User: What surface of this DUF2188 domain-containing protein from Methylobacterium does the antibody Fv cover?

Target: MWILQWGDSTNRAGGQWNHEEHESSEKALAAAKTKLQMGLFAHAIHSPAGVQWMTGDEITNAVEQDEAVPTP

Starting Fv: VH: QVQLQQSGPEDVKPGASVKISCKASGYDTMTKLNYYNWVKQSPGKGLEWLAHIEYDGDATYNPSLKSRATLTVDKSSSTVYLELRSLTSEDSSVYYCARLKELNLIKRMDYWGQGTTVTVSS VL: DIVMTQTPSSLPVSLGDQASISCRSSQSLLDDFGDNALEWYLQKPGQSPKLLIYKASSRASGVPDRFSGSGSGTDFTLKISRVEAEDLGIYYCFQLLETPYTFGAGTKLELK

This is the structural model for those sequences.
């Protein structure tokens, strides 16, 4: 399962992010976009191997500036 | 992609007013996360930040404007306006609009209009 | 107001040179999240300013990796590892920590 780390300002201040599981990298990124549209934060996406696939900056750039998404 | 398209050049007399437009096109340009800024560049001088306005119409001004400016937003046309009053020759400049977006703890001024030249001459 | 002091005002180079531009702020640009509210812009003749670097060190979309930003707090540097002809123009640093937002006076990168 792909893991989206997300939260609000309380999570940012406390350094403990919520985790949300997804079947694919595409679904994890789409969920991150939804969090951003709701005014929440998308901290990172991790692969099923536990490797960080996308940072918060990379997520934001992919959603906003149409930058290339790293290969899963 | 966001694009900012500004109105054309203005040639006006001292004491007049001018109203410059900046039309934002593209995805998600008219939300409360967006601030539309105005930046002045006089010939041979650097850049001066003038003001910004949020999507909901809340504006902040550089005190250097001495209350001579009004920013407004028309949500239906995705257009931001800068009105400058009581113009002098010192207002002859290129005026840029620029989008600042704060999203996911990232705050950056990433898209700029092409500039609008204002010439104040007697 | 935060004063931005940019040096040098003019930087003559040959193509292929490394270039280094300094920007100093009158107060810290660190925000509440530990990021520096400092950007670098390039303005080529007849063009609008273009964002190169945000958060002091993050390259904007499409900016070549020969551009790098560094520094924190009050002292910031923009480096160009190998100057190309397309890099010529005026570079500005910019603080967006607090209004009124302010620019440095600019550095003109020009051929010798």
């Amino acid at each position: 399962m792909w893991i989206l780390q997300w939260g609000d300002s309380t999570n940012r201040a406390g350094g403990q992010w919520n985790h949300e599981e997804h079947e694919s990298s595409e679904k994890a990124l789409a969920a991150a976009k939804t969090k951003l549209q709701m005014g929440l934060f998308a901290h990172a996406i991790h692969s099923p191997a536990g490797v960080q696939w996308m940072t918060g900056d990379e997520i934001t750039n992919a959603v906003e500036q149409d930058e290339a998404v790293p290969t899963p | 992609q966001v694009q900012l398209q500004q109105s054309g050049p203005e040639d006006v007399k001292p004491g007049a007013s001018v109203k410059i437009s900046c039309k934002a096109s593209g995805y998600d340009t008219m939300t409360k996360l967006n601030y539309y800024n105005w930046v002045k560049q006089s010939p041979g001088k650097g850049l001066e930040w003038l003001a910004h306005i949020e999507y909901d119409g809340d504006a902040t001004y550089n005190p250097s404007l001495k209350s001579r400016a009004t920013l407004t937003v028309d949500k239906s046309s995705s257009t931001v306006y800068l009105e400058l009053r009581s113009l002098t020759s010192e207002d002859s400049s290129v005026y840029y609009c620029a989008r600042l977006k704060e999203l996911n703890l990232i705050k950056r001024m990433d898209y700029w209009g092409q500039g609008t030249t204002v010439t104040v001459s007697s | 107001d935060i004063v931005m002091t940019q040096t040098p005002s003019s930087l003559p180079v040959s193509l292929g040179d490394q270039a280094s531009i300094s920007c100093r702020s009158s107060q810290s640009l660190l925000d509440d999240f530990g990021d520096n509210a400092l950007e670098w812009y390039l303005q080529k003749p007849g063009q609008s300013p273009k964002l190169l670097i945000y958060k002091a060190s993050s390259r904007a979309s499409g900016v070549p990796d020969r551009f790098s930003g560094s520094g924190s707090g009050t002292d910031f540097t923009l480096k160009i590892s190998r100057v190309e002809a397309e890099d010529l123009g005026i570079y500005y640093c910019f603080q967006l920590l607090e209004t009124p937002y302010t620019f440095g006076a600019g550095t003109k990168l020009e051929l010798k």

Expert: It covers helical stretches around target Arg12, Leu36 and Gly56 to Glu64, plus a strand bearing Phe41 and Ala42. Numbering is sequential along each chain. All structures and outcomes here come from computation, not experiment.

User: Heavy-chain Leu103 rests against target Leu36, Thr60 and Glu64; light-chain Tyr54 grazes target Asp57 and Asn61. Does heavy-chain p.Leu103Phe + light-chain p.Tyr54Pro reduce binding?

Expert: Yes, predicted binding falls sharply, and no reliable complex emerges. The ring may crowd leucine's site, or proline may distort the light-chain framework.

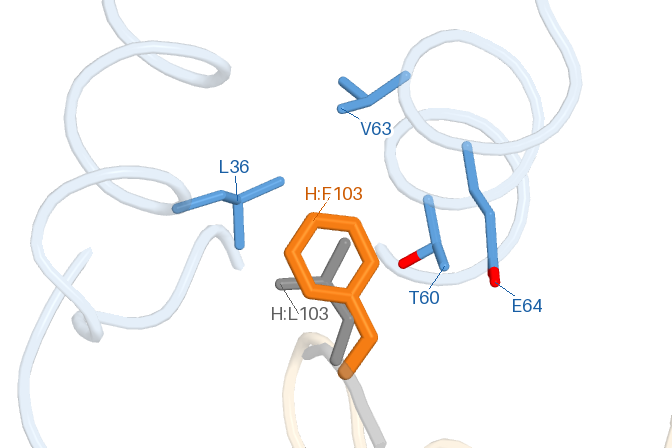
Heavy-chain p.Leu103Phe, old side chain gray and new orange, with target Leu36, Thr60, Val63 and Glu64 in blue. Only one of the repeated predictions is pictured each time, with dashes for its possible hydrogen bonds; the text goes by what most predictions agree on, which may be fewer bonds.

User: Heavy-chain Lys101 salt-bridges target Glu64, heavy-chain Leu105 contacts target Arg12 and Phe41, and light-chain Phe33 lies against that arginine, hydrogen-bonding through its backbone. Predict the outcome of heavy-chain p.Lys101Arg + p.Leu105Asn + light-chain p.Phe33Tyr.

Expert: Complex formation is predicted to be favoured, making this the reference, the design to beat. Arg101 keeps the salt bridge, while Asn105 and Tyr33 hydrogen-bond to target Arg12. Polar partners may suit that arginine, but no single mutation can take the credit.

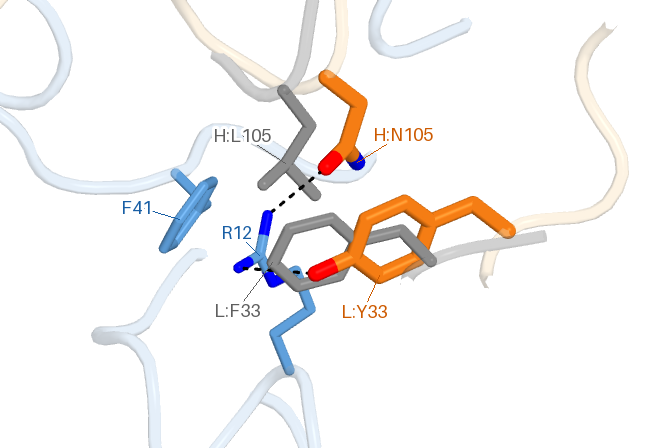
Heavy-chain p.Leu105Asn + light-chain p.Phe33Tyr with target Arg12 and Phe41.

User: Heavy-chain Leu103 and Asn105 keep those contacts, and light-chain Ser61 touches target Gln65. Is binding better after heavy-chain p.Leu103Tyr + p.Asn105Arg + light-chain p.Ser61Glu?

Expert: No, it is predicted to be much worse, with no dependable docking. Another ring at 103 may be too bulky, and Arg105 could repel target Arg12.

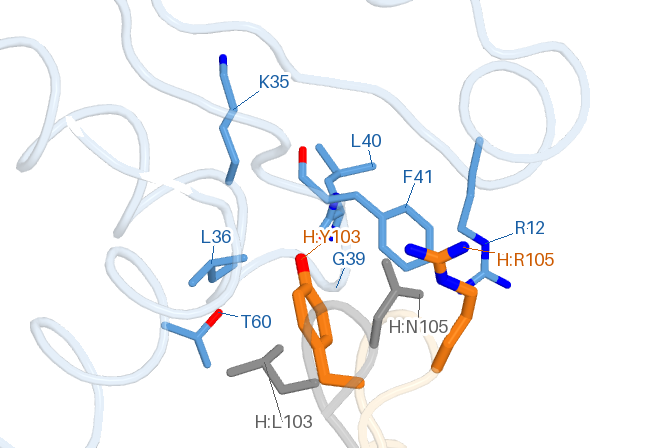
Heavy-chain p.Leu103Tyr + p.Asn105Arg laid onto the reference pose, near target Arg12, Leu36, Phe41 and Thr60.

User: Heavy-chain Asn105 and light-chain Tyr33 both hydrogen-bond to target Arg12. Would heavy-chain p.Asn105Gly + light-chain p.Tyr33Phe bind better or worse than the reference?

Expert: Better, by prediction, so it becomes the reference. Both hydrogen bonds go: Gly105 only brushes target Arg12 and Phe41, while Phe33 still lies against the arginine. Heavy-chain Lys32 gains a hydrogen bond to the backbone of target Met38. Glycine may let the CDR-H3 loop settle more comfortably, though the mutations are not separated.

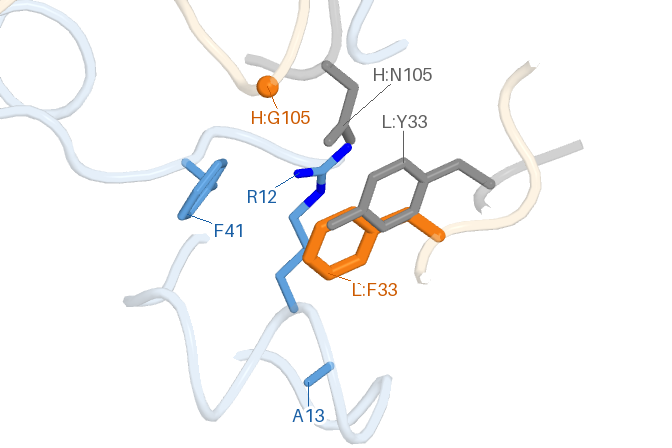
Heavy-chain p.Asn105Gly + light-chain p.Tyr33Phe with target Arg12, Ala13 and Phe41.

User: Heavy-chain Asn104 nestles among target Leu36, Ala42 and Thr60, hydrogen-bonding to Thr60 and the backbones of Ala42 and Gly56. Light-chain Ser58 has no steady contact. How does heavy-chain p.Asn104Leu + light-chain p.Ser58Tyr alter recognition?

Expert: Predicted recognition worsens greatly, leaving no trustworthy pose. Leucine resembles asparagine in size but cannot make its side-chain hydrogen bonds, a likely cause.

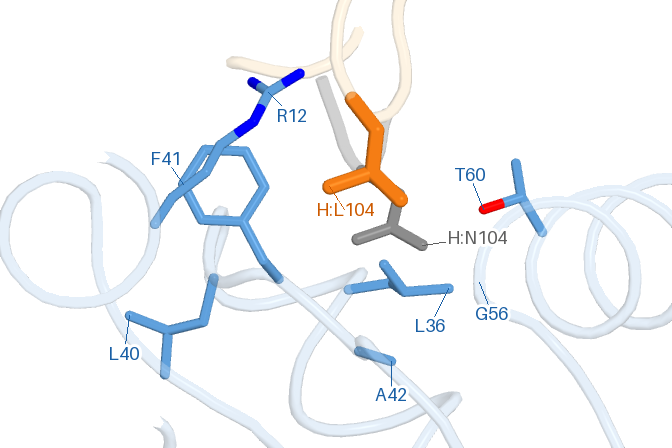
Heavy-chain p.Asn104Leu among target Leu36, Ala42, Gly56 and Thr60.

User: Heavy-chain Leu33 skims target Leu36, Gln37 and Gly39, Asn104 holds its site, and light-chain Phe33 contacts target Arg12. Will heavy-chain p.Leu33Asp + p.Asn104Arg + light-chain p.Phe33His engage the target more strongly?

Expert: No, far less strongly in the prediction, which finds no convincing complex. Arginine is probably too long for asparagine's niche, though the other mutations may contribute.

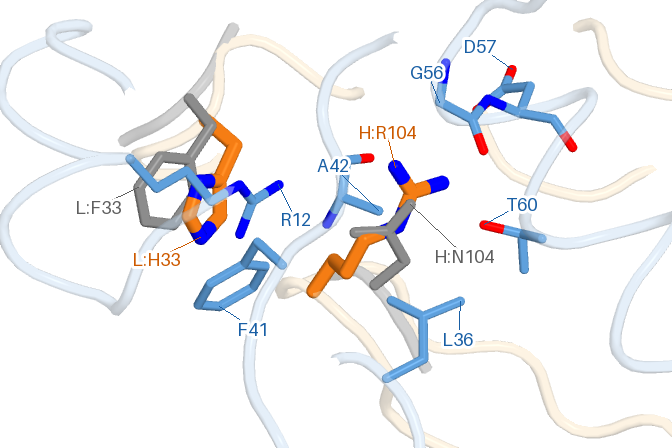
Heavy-chain p.Asn104Arg + light-chain p.Phe33His laid onto the reference pose, near target Arg12, Ala42, Gly56 and Thr60.

User: Heavy-chain Gly105 and light-chain Phe33 both border target Arg12. Does heavy-chain p.Gly105Lys + light-chain p.Phe33Arg reduce binding?

Expert: Yes, a large loss is predicted, and the placement becomes uncertain. Both mutations put positive charge beside that arginine, so repulsion is plausible.

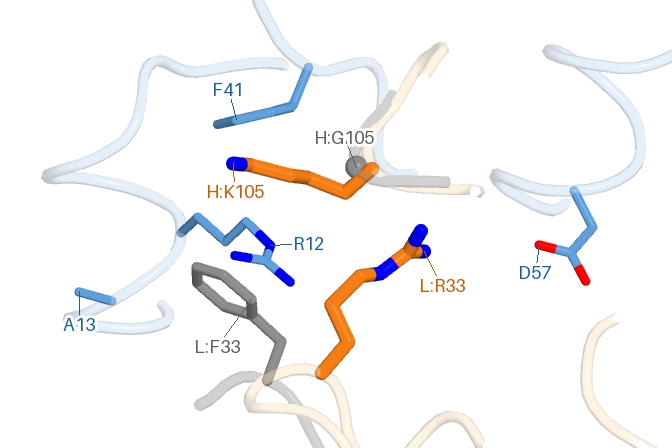
Heavy-chain p.Gly105Lys + light-chain p.Phe33Arg with target Arg12, Ala13, Phe41 and Asp57.

User: Heavy-chain Asn104 has its hydrogen-bond network, and Ile106 leans on target Thr60. Predict the outcome of heavy-chain p.Asn104Gly + p.Ile106Val.

Expert: Complex formation is predicted to be strongly disfavoured. Gly104 only grazes target Arg12, Leu36, Leu40 and Phe41, and Val106 just reaches target Asp57. Trimming both side chains apparently costs the hydrogen bonds and the grip on target Thr60.

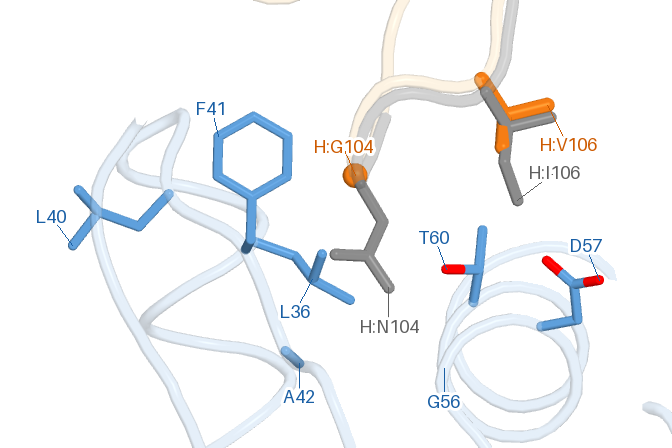
Heavy-chain p.Asn104Gly + p.Ile106Val with target Leu36, Ala42, Asp57 and Thr60.

User: With heavy-chain Asn104 in that network and light-chain Phe33 against target Arg12, is binding better after heavy-chain p.Asn104Thr + light-chain p.Phe33Leu?

Expert: No, it is predicted to be far worse, without a credible pose. Threonine is polar but probably too short to replace the amide, and leucine lacks a flat face for the arginine.

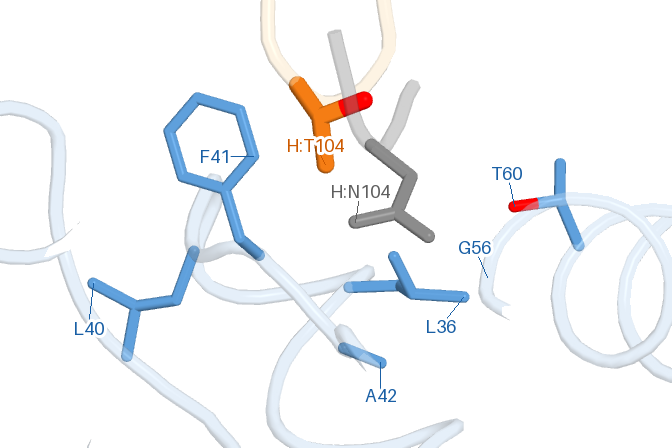
Heavy-chain p.Asn104Thr with target Leu36, Ala42, Gly56 and Thr60.

User: Heavy-chain Asn104 and Ile106 both touch target Thr60. Would heavy-chain p.Asn104Phe + p.Ile106Ser bind better or worse than the reference?

Expert: Much worse, the prediction says, with no settled arrangement. Phenylalanine brings bulk without the amide's hydrogen bonds, and serine offers little hydrophobic surface; either could be responsible.

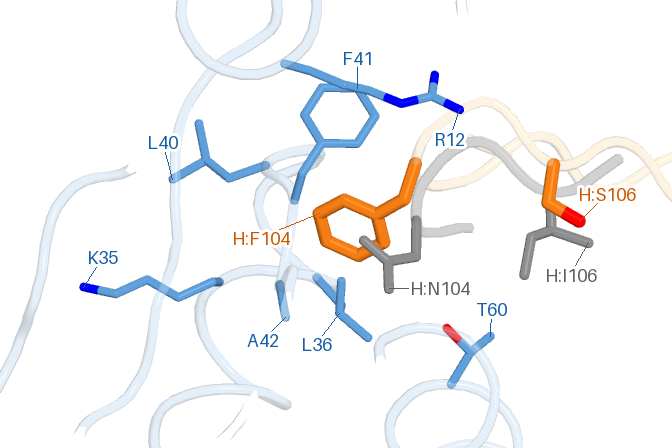
Heavy-chain p.Asn104Phe + p.Ile106Ser laid onto the reference pose, near target Leu36, Phe41, Ala42 and Thr60.

User: Heavy-chain Tyr27 hydrogen-bonds to target Gln37, Gly105 brushes target Arg12 and Phe41, and light-chain Ser61 meets target Gln65. How does heavy-chain p.Tyr27Thr + p.Gly105Val + light-chain p.Ser61Thr alter recognition?

Expert: Predicted recognition worsens markedly. Val105 presses on target Arg12 and Thr61 hydrogen-bonds to target Glu67, but Thr27 loses contact, as does the heavy-chain Lys32 hydrogen bond. Branched valine may strain the loop, or the lost bonds may matter.

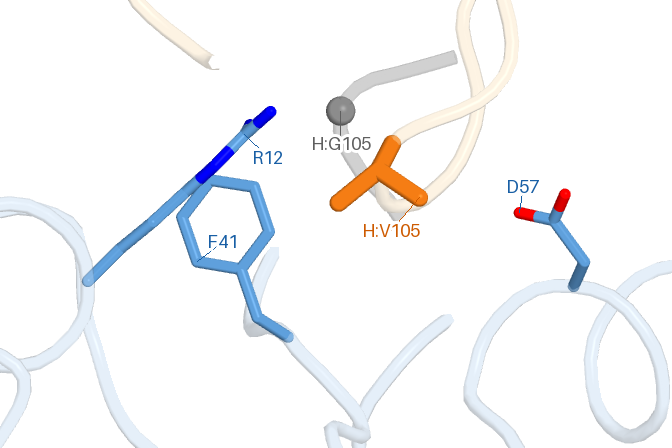
Heavy-chain p.Gly105Val with target Arg12, Phe41 and Asp57.

User: Heavy-chain Met30 has no steady contact, and Leu33 skims target Leu36, Gln37 and Gly39. Will heavy-chain p.Met30Phe + p.Leu33Asp engage the target more strongly?

Expert: Yes, more strongly by prediction, and this becomes the reference. Neither new residue holds the target steadily, so the effect looks indirect. Heavy-chain Arg99 and Arg108 gain salt bridges to target Glu64, and the Gly105 backbone hydrogen-bonds to target Arg12, while heavy-chain Tyr27 and Lys32 lose their hydrogen bonds. Changing CDR-H1 may let CDR-H3 seat better.

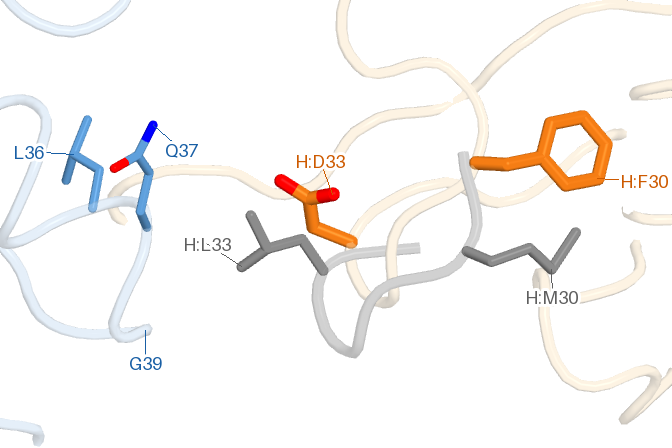
Heavy-chain p.Met30Phe + p.Leu33Asp with target Leu36, Gln37 and Gly39.

User: Heavy-chain Gly105 now has that backbone bond; heavy-chain Thr29 and light-chain Leu96 have no lasting contacts. Does heavy-chain p.Thr29Ile + p.Gly105Asn + light-chain p.Leu96Asn reduce binding?

Expert: Yes, predicted binding drops steeply. Asn105 lies against target Arg12 and Phe41 without the backbone bond, and heavy-chain Arg99 loses its salt bridge. The other new residues stay clear of the target, suggesting that the side chain at 105 disturbs the loop.

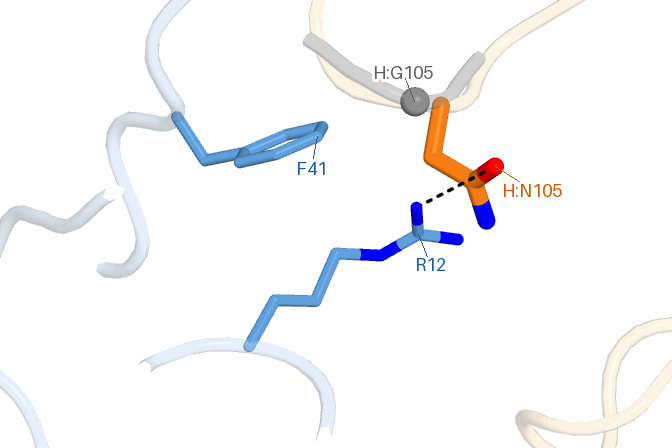
Heavy-chain p.Gly105Asn with target Arg12 and Phe41.

User: Heavy-chain Arg108 hydrogen-bonds to target Asn61 and salt-bridges Glu64; light-chain Ala60 makes no steady contact. Predict the outcome of heavy-chain p.Arg108Val + light-chain p.Ala60Lys.

Expert: Complex formation is predicted to be heavily disfavoured, with no reliable docking. Valine can supply neither polar interaction, the likelier cause, although the lysine is not tested alone.

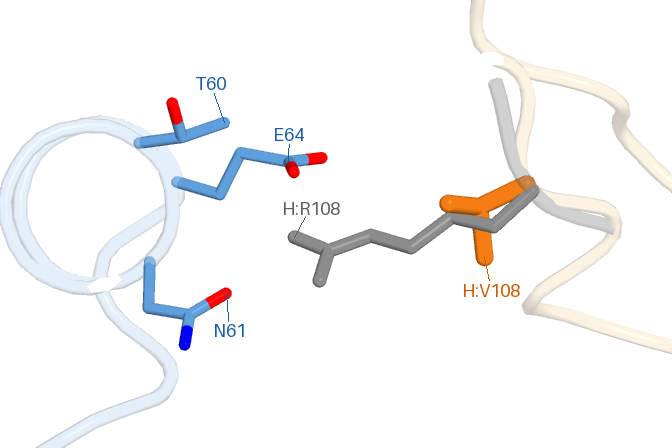
Heavy-chain p.Arg108Val laid onto the reference pose, near target Thr60, Asn61 and Glu64.

User: Heavy-chain Thr29 sits clear of the target, and Gly105 bonds to target Arg12. Is binding better after just heavy-chain p.Thr29Ile + p.Gly105Asn?

Expert: No, it is again predicted to be far worse, so the drop does not need the light-chain mutation. Asn105 hydrogen-bonds to target Arg12 and touches Phe41, but heavy-chain Leu103 slips off target Glu64. A local bond may not repay a displaced loop.

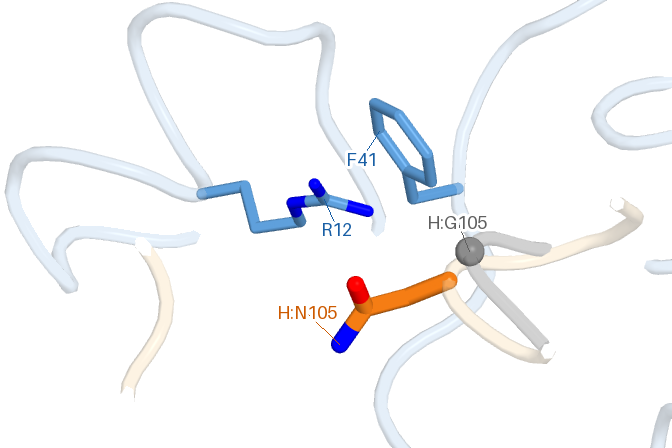
Heavy-chain p.Gly105Asn beside target Arg12 and Phe41.

User: Heavy-chain Asp28 has no steady partner, and light-chain Phe33 covers target Arg12 and Ala13. Would heavy-chain p.Asp28Glu + light-chain p.Phe33Tyr bind better or worse than the reference?

Expert: Neither; predicted binding is about the same, and the reference stays. Glu28 remains unengaged and Tyr33 covers the same residues, suggesting that the ring matters more than the hydroxyl.

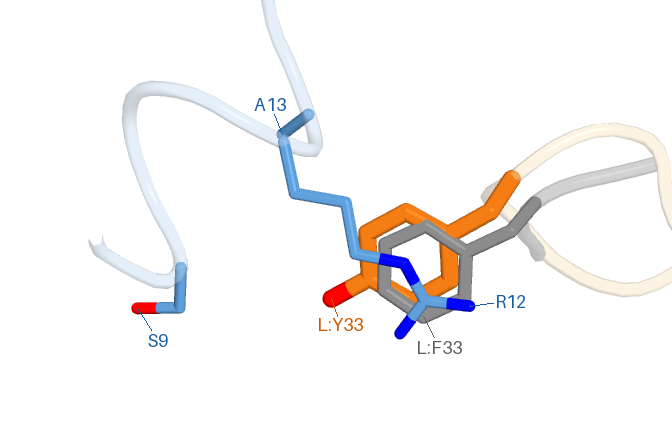
Light-chain p.Phe33Tyr with target Ser9, Arg12 and Ala13.

User: Starting again from unengaged heavy-chain Thr29 and light-chain Phe33 on target Arg12 and Ala13, how does heavy-chain p.Thr29Ile + light-chain p.Phe33Tyr alter recognition?

Expert: Predicted recognition is essentially unchanged, so the reference stands. Tyr33 keeps the ring contacts and Ile29 makes none, although heavy-chain Arg99 loses its salt bridge. Ile29 thus seems tolerated, pointing to Asn105 in the earlier drops.

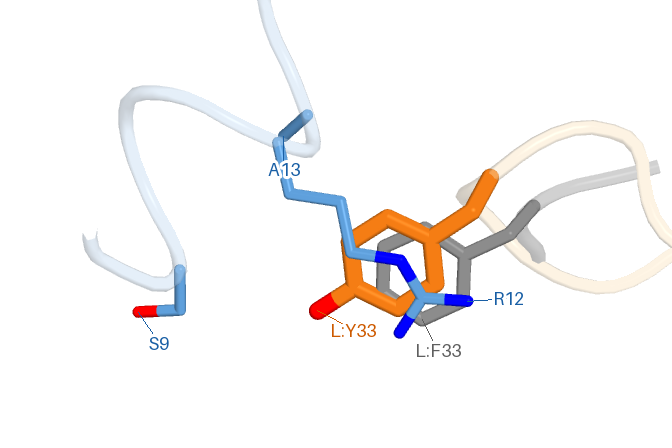
Light-chain p.Phe33Tyr beside target Ser9, Arg12 and Ala13.

User: Heavy-chain Asp28 is free, and the Gly105 backbone holds target Arg12. Will heavy-chain p.Asp28Glu + p.Gly105Asn engage the target more strongly?

Expert: No, it is predicted to engage far less strongly. Glu28 hydrogen-bonds to target Gln37 and Asn105 to target Arg12, yet light-chain Tyr54 and Ser58 lose their bonds to target Asp57. Since Glu28 is tolerated elsewhere, asparagine again seems to fit less well than glycine.

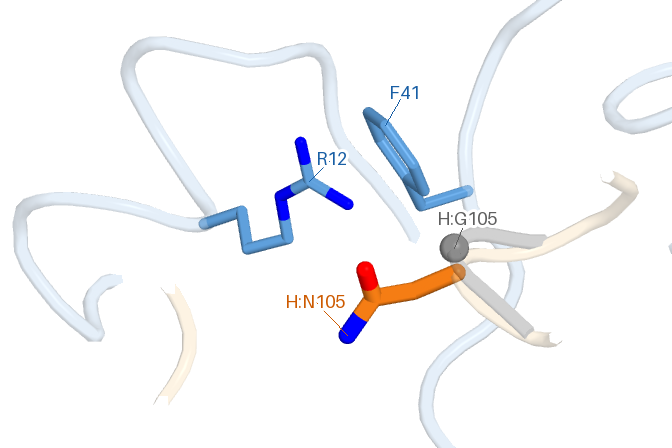
Heavy-chain p.Gly105Asn near target Arg12 and Phe41.

User: Which design is best overall, and what does this target want?

Expert: The best carries heavy-chain p.Met30Phe + p.Leu33Asp + p.Lys101Arg + p.Leu105Gly with the original light chain. It is predicted to bind far better than the start, with a confidently modelled interface.

Final Fv: VH: QVQLQQSGPEDVKPGASVKISCKASGYDTFTKDNYYNWVKQSPGKGLEWLAHIEYDGDATYNPSLKSRATLTVDKSSSTVYLELRSLTSEDSSVYYCARLRELNGIKRMDYWGQGTTVTVSS VL: DIVMTQTPSSLPVSLGDQASISCRSSQSLLDDFGDNALEWYLQKPGQSPKLLIYKASSRASGVPDRFSGSGSGTDFTLKISRVEAEDLGIYYCFQLLETPYTFGAGTKLELK

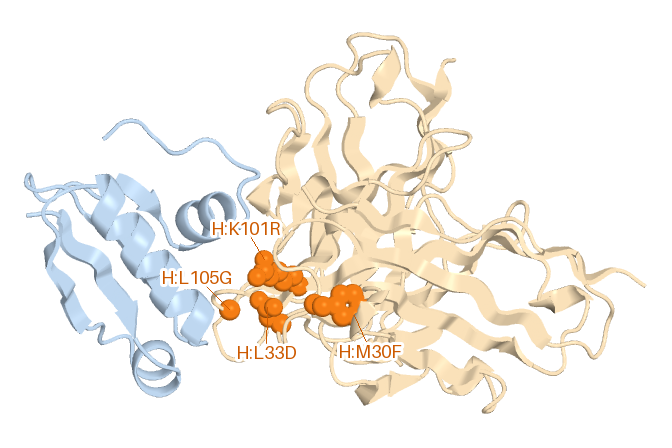
The final complex, target pale blue and binder pale orange, with side chains that differ from the start as orange spheres.

The predictions favor an interface carried by CDR-H3. Heavy-chain Asn104 supplies a compact amide for target Ala42, Gly56 and Thr60, with aliphatic Leu103 and Ile106 packing alongside. Glycine suits heavy-chain 105, its backbone bonding to target Arg12, while heavy-chain Arg99, Arg101 and Arg108 answer the negative charge of target Glu64. Light-chain 33 suits phenylalanine or tyrosine against target Arg12, and light-chain Tyr54, Lys55 and Ser58 give target Asp57 polar partners.

The predictions disfavor variants that replace heavy-chain Asn104 or Arg108, put a ring at 103, shrink Ile106, restore a side chain at 105, or bring positive charge near target Arg12. Because these mutations always come in combination, each individual role remains an inference.